# Designing a minibinder against a DUF3786 domain-containing protein

The target is a DUF3786 domain-containing protein from *Paeniclostridium sordellii*.

Target sequence: IRFLINGIYKNQTNIYLSYKETAGGYVYYSNFKSRTIKPFINRYKDNCDLLKKHMEKIKAEKLDMGDISYKVSFLNEVYVVFILWYGDEEFEAEGNILFDSNINSYFNAEDLAVIPDIILNNLK

Starting binder sequence: SAARRARLRQEEEEAREQMGALIEQMQELDATGDRSPEARRRMRQLFDELYQVYRRPKDVRAQQ

Predicted complex (target, then binder):
Amino acid sequence: IRFLINGIYKNQTNIYLSYKETAGGYVYYSNFKSRTIKPFINRYKDNCDLLKKHMEKIKAEKLDMGDISYKVSFLNEVYVVFILWYGDEEFEAEGNILFDSNINSYFNAEDLAVIPDIILNNLK
Amino acid sequence: SAARRARLRQEEEEAREQMGALIEQMQELDATGDRSPEARRRMRQLFDELYQVYRRPKDVRAQQ
Repeated sequence: IRFLINGIYKNQTNIYLSYKETAGGYVYYSNFKSRTIKPFINRYKDNCDLLKKHMEKIKAEKLDMGDISYKVSFLNEVYVVFILWYGDEEFEAEGNILFDSNINSYFNAEDLAVIPDIILNNLK
Repeated sequence: SAARRARLRQEEEEAREQMGALIEQMQELDATGDRSPEARRRMRQLFDELYQVYRRPKDVRAQQ
């Protein structure tokens, strides 16, 4: 396994990319979605209070995206944003996971694909 | 079976504890601001270990 911590630290830009928009991410997006986005939606779509509780425990920053969203710091300057849209009778719940645009200075697409799931598995 | 579920949950809990400790070590190293080649190598080692711990419950799931 490989990842890009290459000695170049880039400040956060506060411009967020989807996984597909990251370097190499378009090719692996289906795997990323099944590994991270779908489990995130399934875990929280019917329990947004649990998401709030978990994210507050790790001091994630609440954002104003979707119906509920949080910015998680994995390392200094390495941020992951989790977004959930609630479902109803007509529409299933949706979700997305975004990264600060500096992210490819730290991880290649393969390693990046697991970071959000590592974060989620570490929530209690 | 209930026994298998209990063992898998135990292994998931142990992995989660180990991942938490590794993430904390990565964050502590990051906070020092040390950007030397040695610090970068240590960070890569910590991430590689984190990934292996992350994979472990997923690899154990199958019956022997």

All structures and binding effects here are model predictions, and experiments might show something different.

## Early helix 1 and the far end of helix 2

The first trial swaps E12K in binder helix 1, where the glutamate has no steady contact with the target. Is this variant worth synthesizing for tighter binding? No, it is predicted to bind worse. The lysine finds no partner either, and the salt bridge from binder K58 to target D117 disappears. The local contacts do not explain this distant loss.

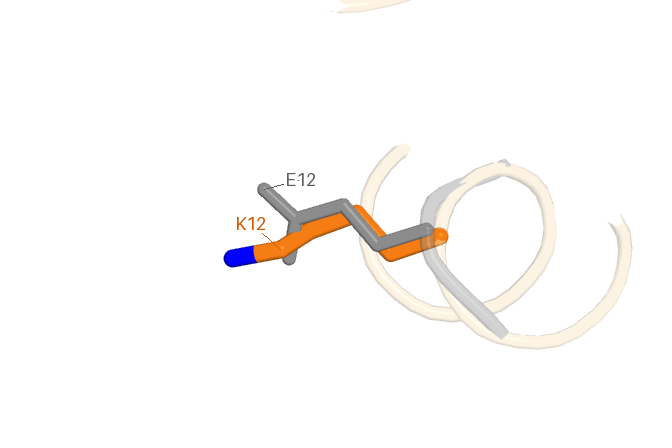
E12K, with the old side chain in gray and the new one in orange; target residues would be blue, but none is close enough to draw. Throughout, dashed lines are the polar contacts of just the one model drawn; the text goes by what most predictions agree on, which may be fewer bonds.

Binder Y54, in helix 2, rests against target V114, D117 and I118 and hydrogen-bonds to D117. Does Y54V do anything to binding? Yes, it weakens it in the model. Valine still touches D117 and I118 but gives up V114 and the hydrogen bond, and several contacts rearrange elsewhere. A short, branched side chain probably cannot replace the reach and polar tip of tyrosine.

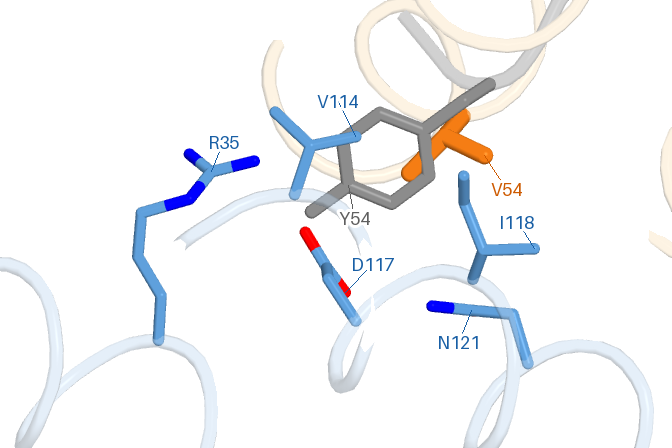
Y54V with target R35, V114, D117, I118 and N121.

Would Y54A, which trims that same tyrosine to a methyl group, strengthen how the binder grips the target? No, the predicted grip is far weaker, and the model cannot place the binder with confidence. Alanine likely leaves the surface of target V114, D117 and I118 uncovered, with nothing to donate a hydrogen bond.

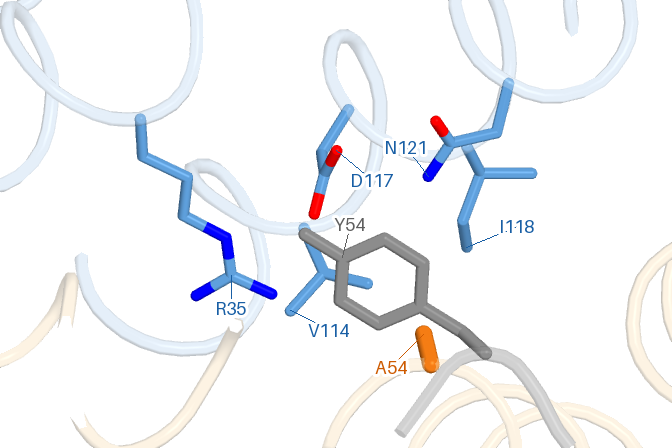
Y54A with target R35, V114, D117, I118 and N121.

## Around the target's strand and N-terminal loop

Binder D30, in helix 1, lies against target L75 and N76 and hydrogen-bonds to the N76 backbone. Is D30N worth making? No, it probably binds worse, according to the prediction. The asparagine bonds to the L75 backbone instead and touches target E77, and the whole binder shifts. New polar contacts form, but binder I23 and Q27 both let go of target F74. Aspartate's side chain only accepts hydrogen bonds while asparagine's can also donate, which may favor a poorer alignment along the strand.

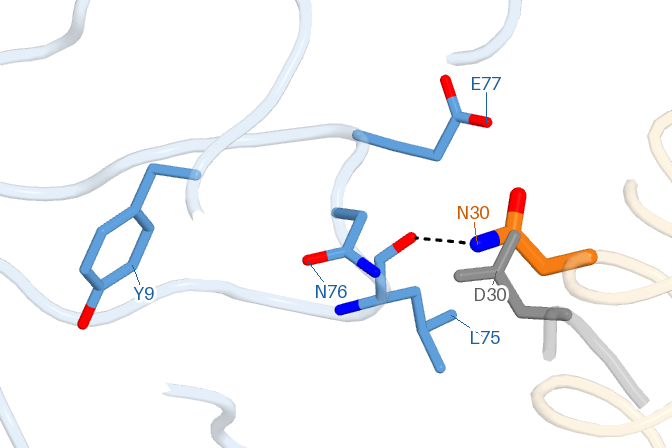
D30N with target Y9, L75, N76 and E77.

Binder L50, in helix 2, nestles against target F74 and I118. Does L50Y change binding at all? Yes, it sharply weakens predicted binding, and no reliable arrangement of the complex emerges. The space between these hydrophobic residues seems fitted to leucine, so a larger, rigid ring with a hydroxyl may have nowhere to go.

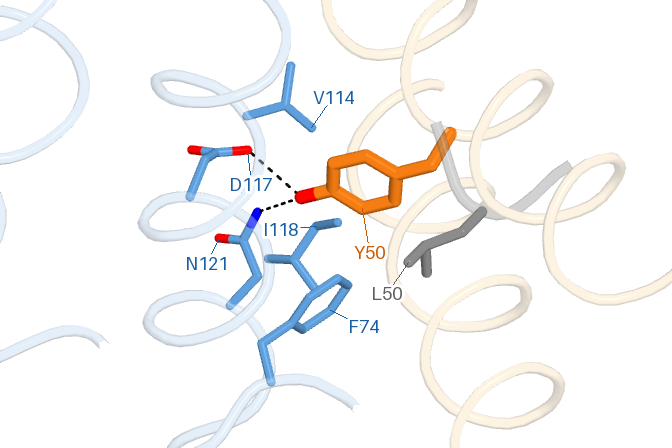
L50Y with target F74, V114, D117, I118 and N121.

Binder R40, early in helix 2, touches G7 in the target's N-terminal loop. Would R40Q tighten the grip? Yes, it strengthens binding in the model. Glutamine settles against target L4, and binder D30 gains a hydrogen bond to target N76. Arginine had no salt bridge here, so a shorter, neutral side chain may fit the loop better at little cost. R40Q is carried forward as the running best.

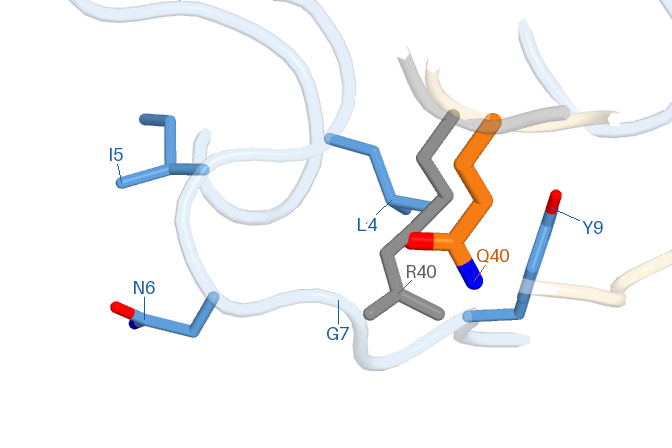
R40Q with target L4, I5, N6, G7 and Y9.

## The aromatic residues of helix 2 and their neighbors

In the running best, binder Y54 hydrogen-bonds to both target R35 and D117 while covering V114, D117 and I118. Is Y54F, which removes only the hydroxyl, worth synthesizing? No, it is expected to bind far worse. The ring stays on D117 and I118, but its hydrogen bonds and the V114 contact vanish. Farther away, binder R44 loses its bonds to the backbone of target F3 and L4. The hydroxyl appears to matter greatly, perhaps because it fixes this end of the helix in place.

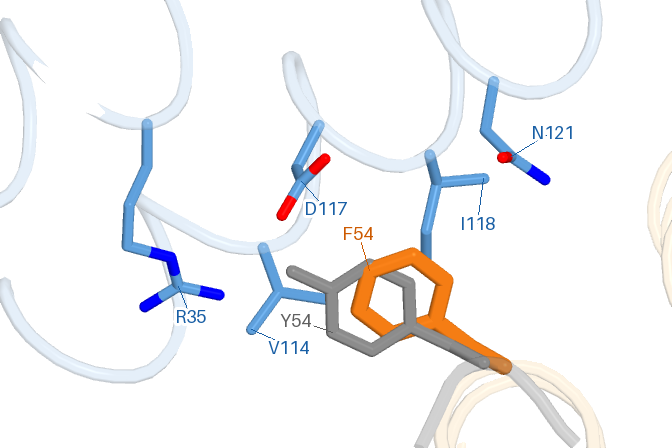
Y54F with target R35, V114, D117, I118 and N121.

Binder F47, in the middle of helix 2, is surrounded by target I1, F3, F74, L75 and F107. Does F47Q affect binding? Yes, the model shows a large loss and finds no convincing way to dock the binder. These nonpolar neighbors suit an aromatic ring, whereas a buried glutamine would probably fill the pocket poorly and leave its amide without partners.

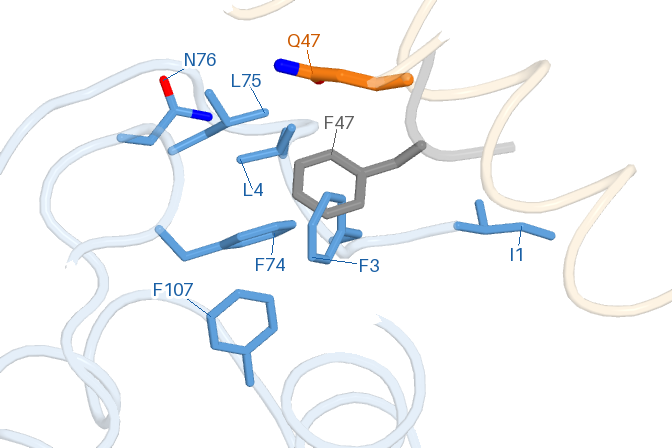
F47Q with target I1, F3, L4, F74, L75, N76 and F107.

Y54K puts a positive charge where the binder's tyrosine bonds to target R35 and D117. Would it strengthen the hold on the target? No, the predicted hold is much weaker, and the binder's placement becomes uncertain. Lysine could in principle pair with D117, but it lacks a flat ring to cover V114 and I118, and target R35 may repel it.

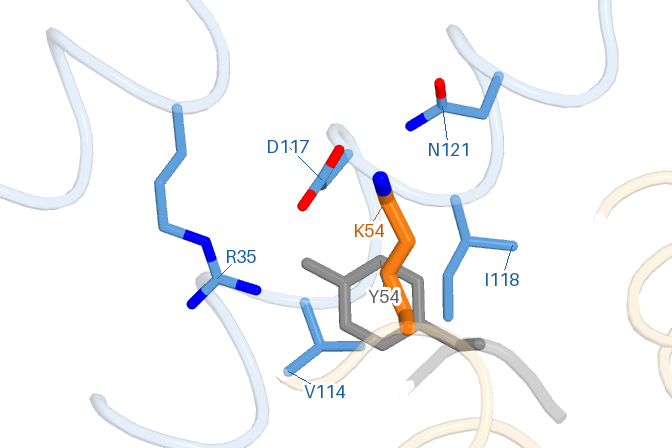
Y54K with target R35, V114, D117, I118 and N121.

Binder M19, in helix 1, leans on target I118. Is M19Y a variant to make for tighter binding? No, its computed binding is worse. The tyrosine touches target N121 instead of I118, while binder I23 picks up target N122. Flexible methionine can probably mold to the isoleucine in a way that a stiff ring cannot.

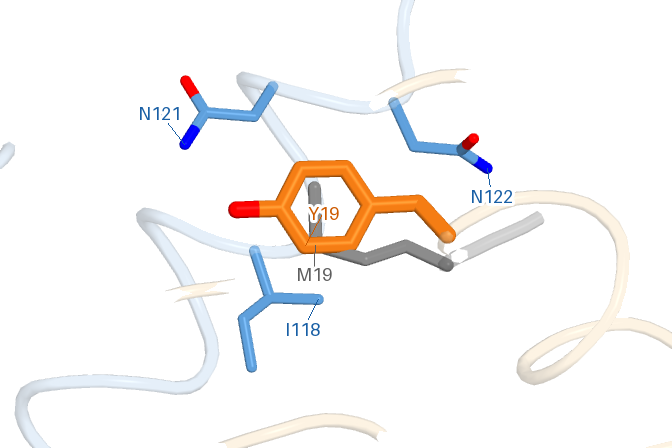
M19Y with target I118, N121 and N122.

Y54L offers a purely hydrophobic side chain in place of the tyrosine that covers target V114 and I118 and bonds to R35 and D117. Does it make a difference? Yes, it greatly weakens modelled binding. Leucine touches only D117 and N121, with no hydrogen bonds, and binder R16 loses its bond to the N121 backbone. Hydrophobic bulk alone seems insufficient for this partly charged patch.

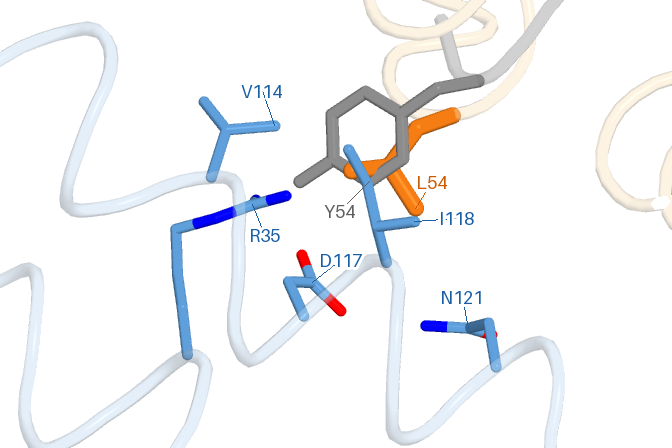
Y54L with target R35, V114, D117, I118 and N121.

## Along the binder's two helices

Binder R41, in helix 2, makes no lasting contact with the target. Would R41A improve the grip? No, predicted binding stays roughly where it was. Alanine makes no contact either, and although binder R44 stops resting on target F3, that appears to cost little. The position seems to lie outside the working interface, and the running best keeps its arginine.

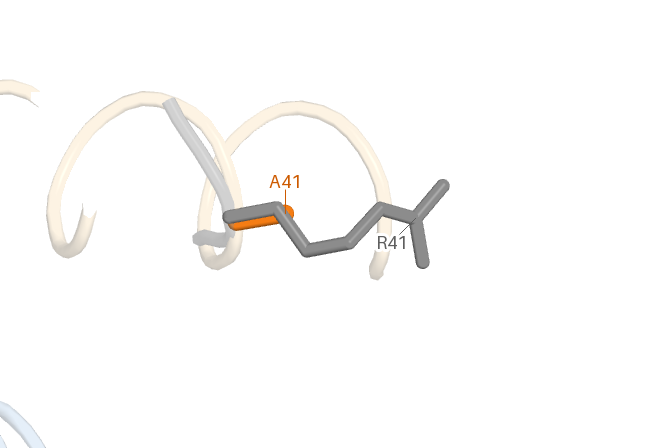
R41A, with no target residue close enough to draw.

In the running best, binder L50 sits against target I118. Is the smaller L50A worth synthesizing? No, it is predicted to bind far worse, with no trustworthy docked structure. Alanine likely leaves a cavity in the hydrophobic center. Together with L50Y, this suggests a site that needs a side chain of about leucine's size.

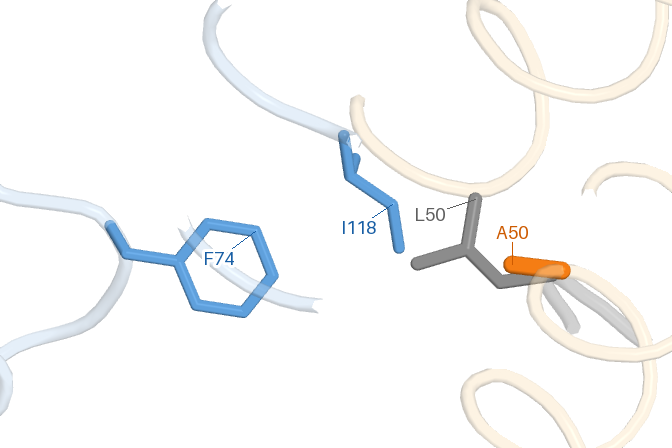
L50A with target F74 and I118.

Binder R16, in helix 1, lies along target N121 and N122 and hydrogen-bonds to the N121 backbone. Does R16T do anything to binding? Yes, it weakens it severely in the prediction. Threonine only grazes N121, N122 and K124, and distant hydrogen bonds from binder D30 and R44 are lost too. Arginine's length probably lets it reach the backbone at the end of the target's helix, which threonine is too short to do.

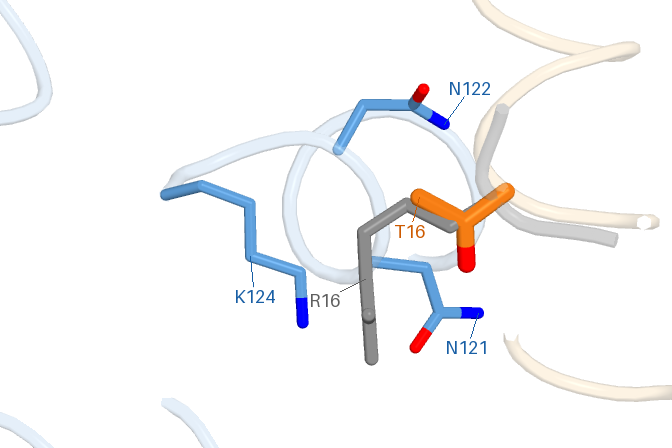
R16T with target N121, N122 and K124.

Y54R gives the binder a long, flat-tipped cation in place of the tyrosine bonded to target R35 and D117. Would that make for a firmer grip? No, the modelled grip is far weaker. Arginine does form a salt bridge with D117, but it loses target R35, V114 and I118, and binder Q40 comes away from target L4. As with the other swaps at this position, the likely lesson is that the site needs ring and hydroxyl together.

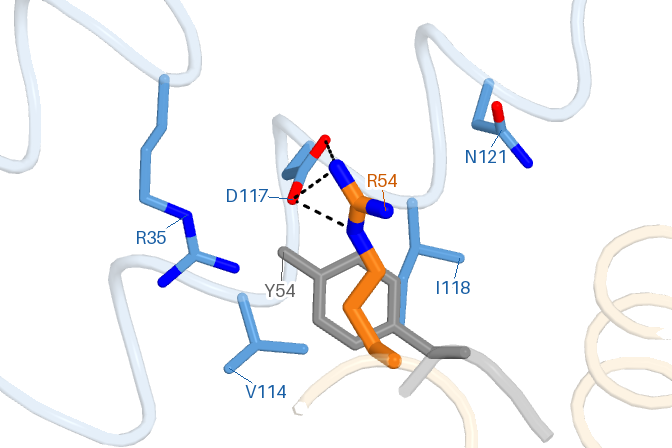
Y54R with target R35, V114, D117, I118 and N121.

Binder D48, in helix 2, hydrogen-bonds to the backbone of target I1. Is D48L worth making? No, the model expects it to bind worse. Leucine rests against I1 but cannot keep the hydrogen bond, and neighboring binder F47 trades target L75 for I115. A polar link to the backbone seems more useful here than extra nonpolar contact.

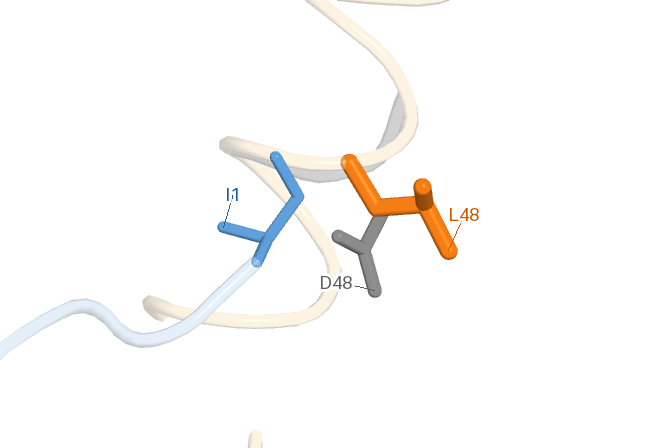
D48L with target I1.

## Facing F74 and the target's C-terminus

Binder I23, in helix 1, presses against the ring of target F74. Does I23K alter binding? Yes, predicted binding drops steeply, and the model no longer settles on a position for the binder. The swap probably forces a charge into a hydrophobic contact, with nothing to make up for the water it must shed.

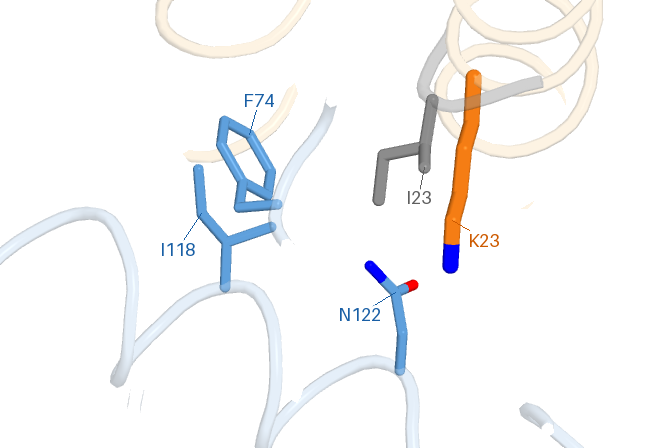
I23K with target F74, I118 and N122.

Binder P57, near the far end of helix 2, has no steady target contact. Would P57V strengthen the grip? Yes, it strengthens predicted binding. Valine itself only brushes target N121, but binder R16 gains a hydrogen bond to the backbone of target L123, and binder M19 now lies against target N121 and N122. Binder R44 loses its packing with target F3. The benefit looks indirect: proline lacks the backbone NH that a helix uses, so replacing it may let the binder seat better. P57V joins R40Q in the running best.

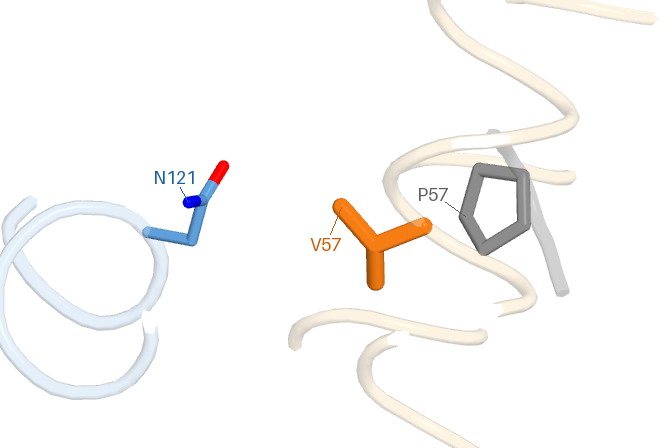
P57V with target N121, the old binder laid onto the new pose.

Binder E13, in helix 1, forms a salt bridge with target K124. Is the shorter E13D worth synthesizing for tighter binding? Probably not, since binding looks unchanged in the model. Aspartate holds no steady contact with the target, so the salt bridge appears to contribute little, as is common for ion pairs at an exposed edge. The running best keeps E13.

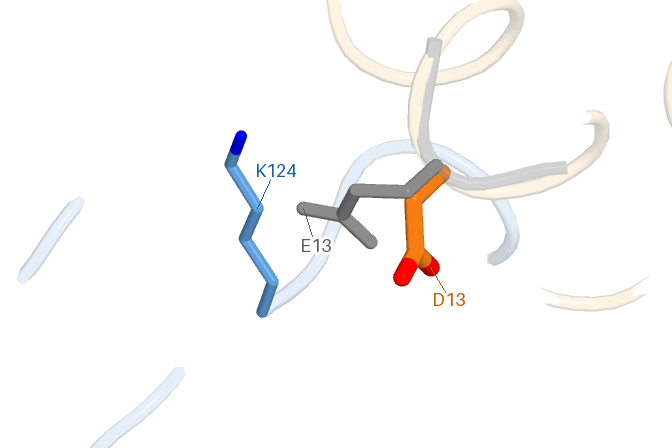
E13D with target K124.

## What this target wants from a binder

The best design overall carries R40Q and P57V. It is predicted to bind far better than the starting design, and its modelled interface is a confident one.

Final binder sequence: SAARRARLRQEEEEAREQMGALIEQMQELDATGDRSPEAQRRMRQLFDELYQVYRRVKDVRAQQ

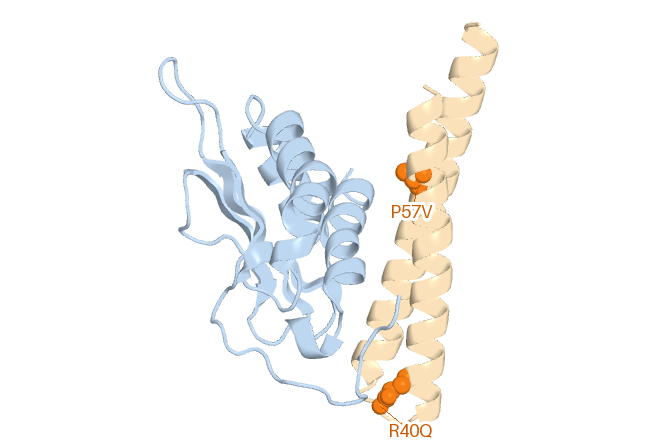
The whole final complex, with the target in pale blue, the binder in pale orange and the side chains that differ from the start as orange spheres.

The predictions favor a closely fitted hydrophobic center. Binder F47 supplies an aromatic ring for the pocket of target I1, F3, F74, L75 and F107. Binder I23 covers target F74, and binder L50 meets target I118 with a medium-sized nonpolar side chain. Polarity at 47, charge at 23, and either tyrosine or alanine at 50 all carry large predicted penalties.

At binder position 54 they favor tyrosine over every alternative tried, probably because it both covers target V114 and I118 and hydrogen-bonds to D117. Neither a bare ring, an aliphatic side chain nor a positive charge stands in for it.

Around the center, the predictions favor polar side chains that reach the target's backbone: a long arginine at binder 16 for the target's C-terminal end, and aspartates at binder 30 and 48 for target N76 and I1. They also prefer flexible methionine to tyrosine at 19, neutral glutamine to arginine at 40, and valine to proline at 57. Binder positions 13 and 41 tolerate the swaps tried, but the predicted loss with E12K warns that a residue away from the target is not always free to change.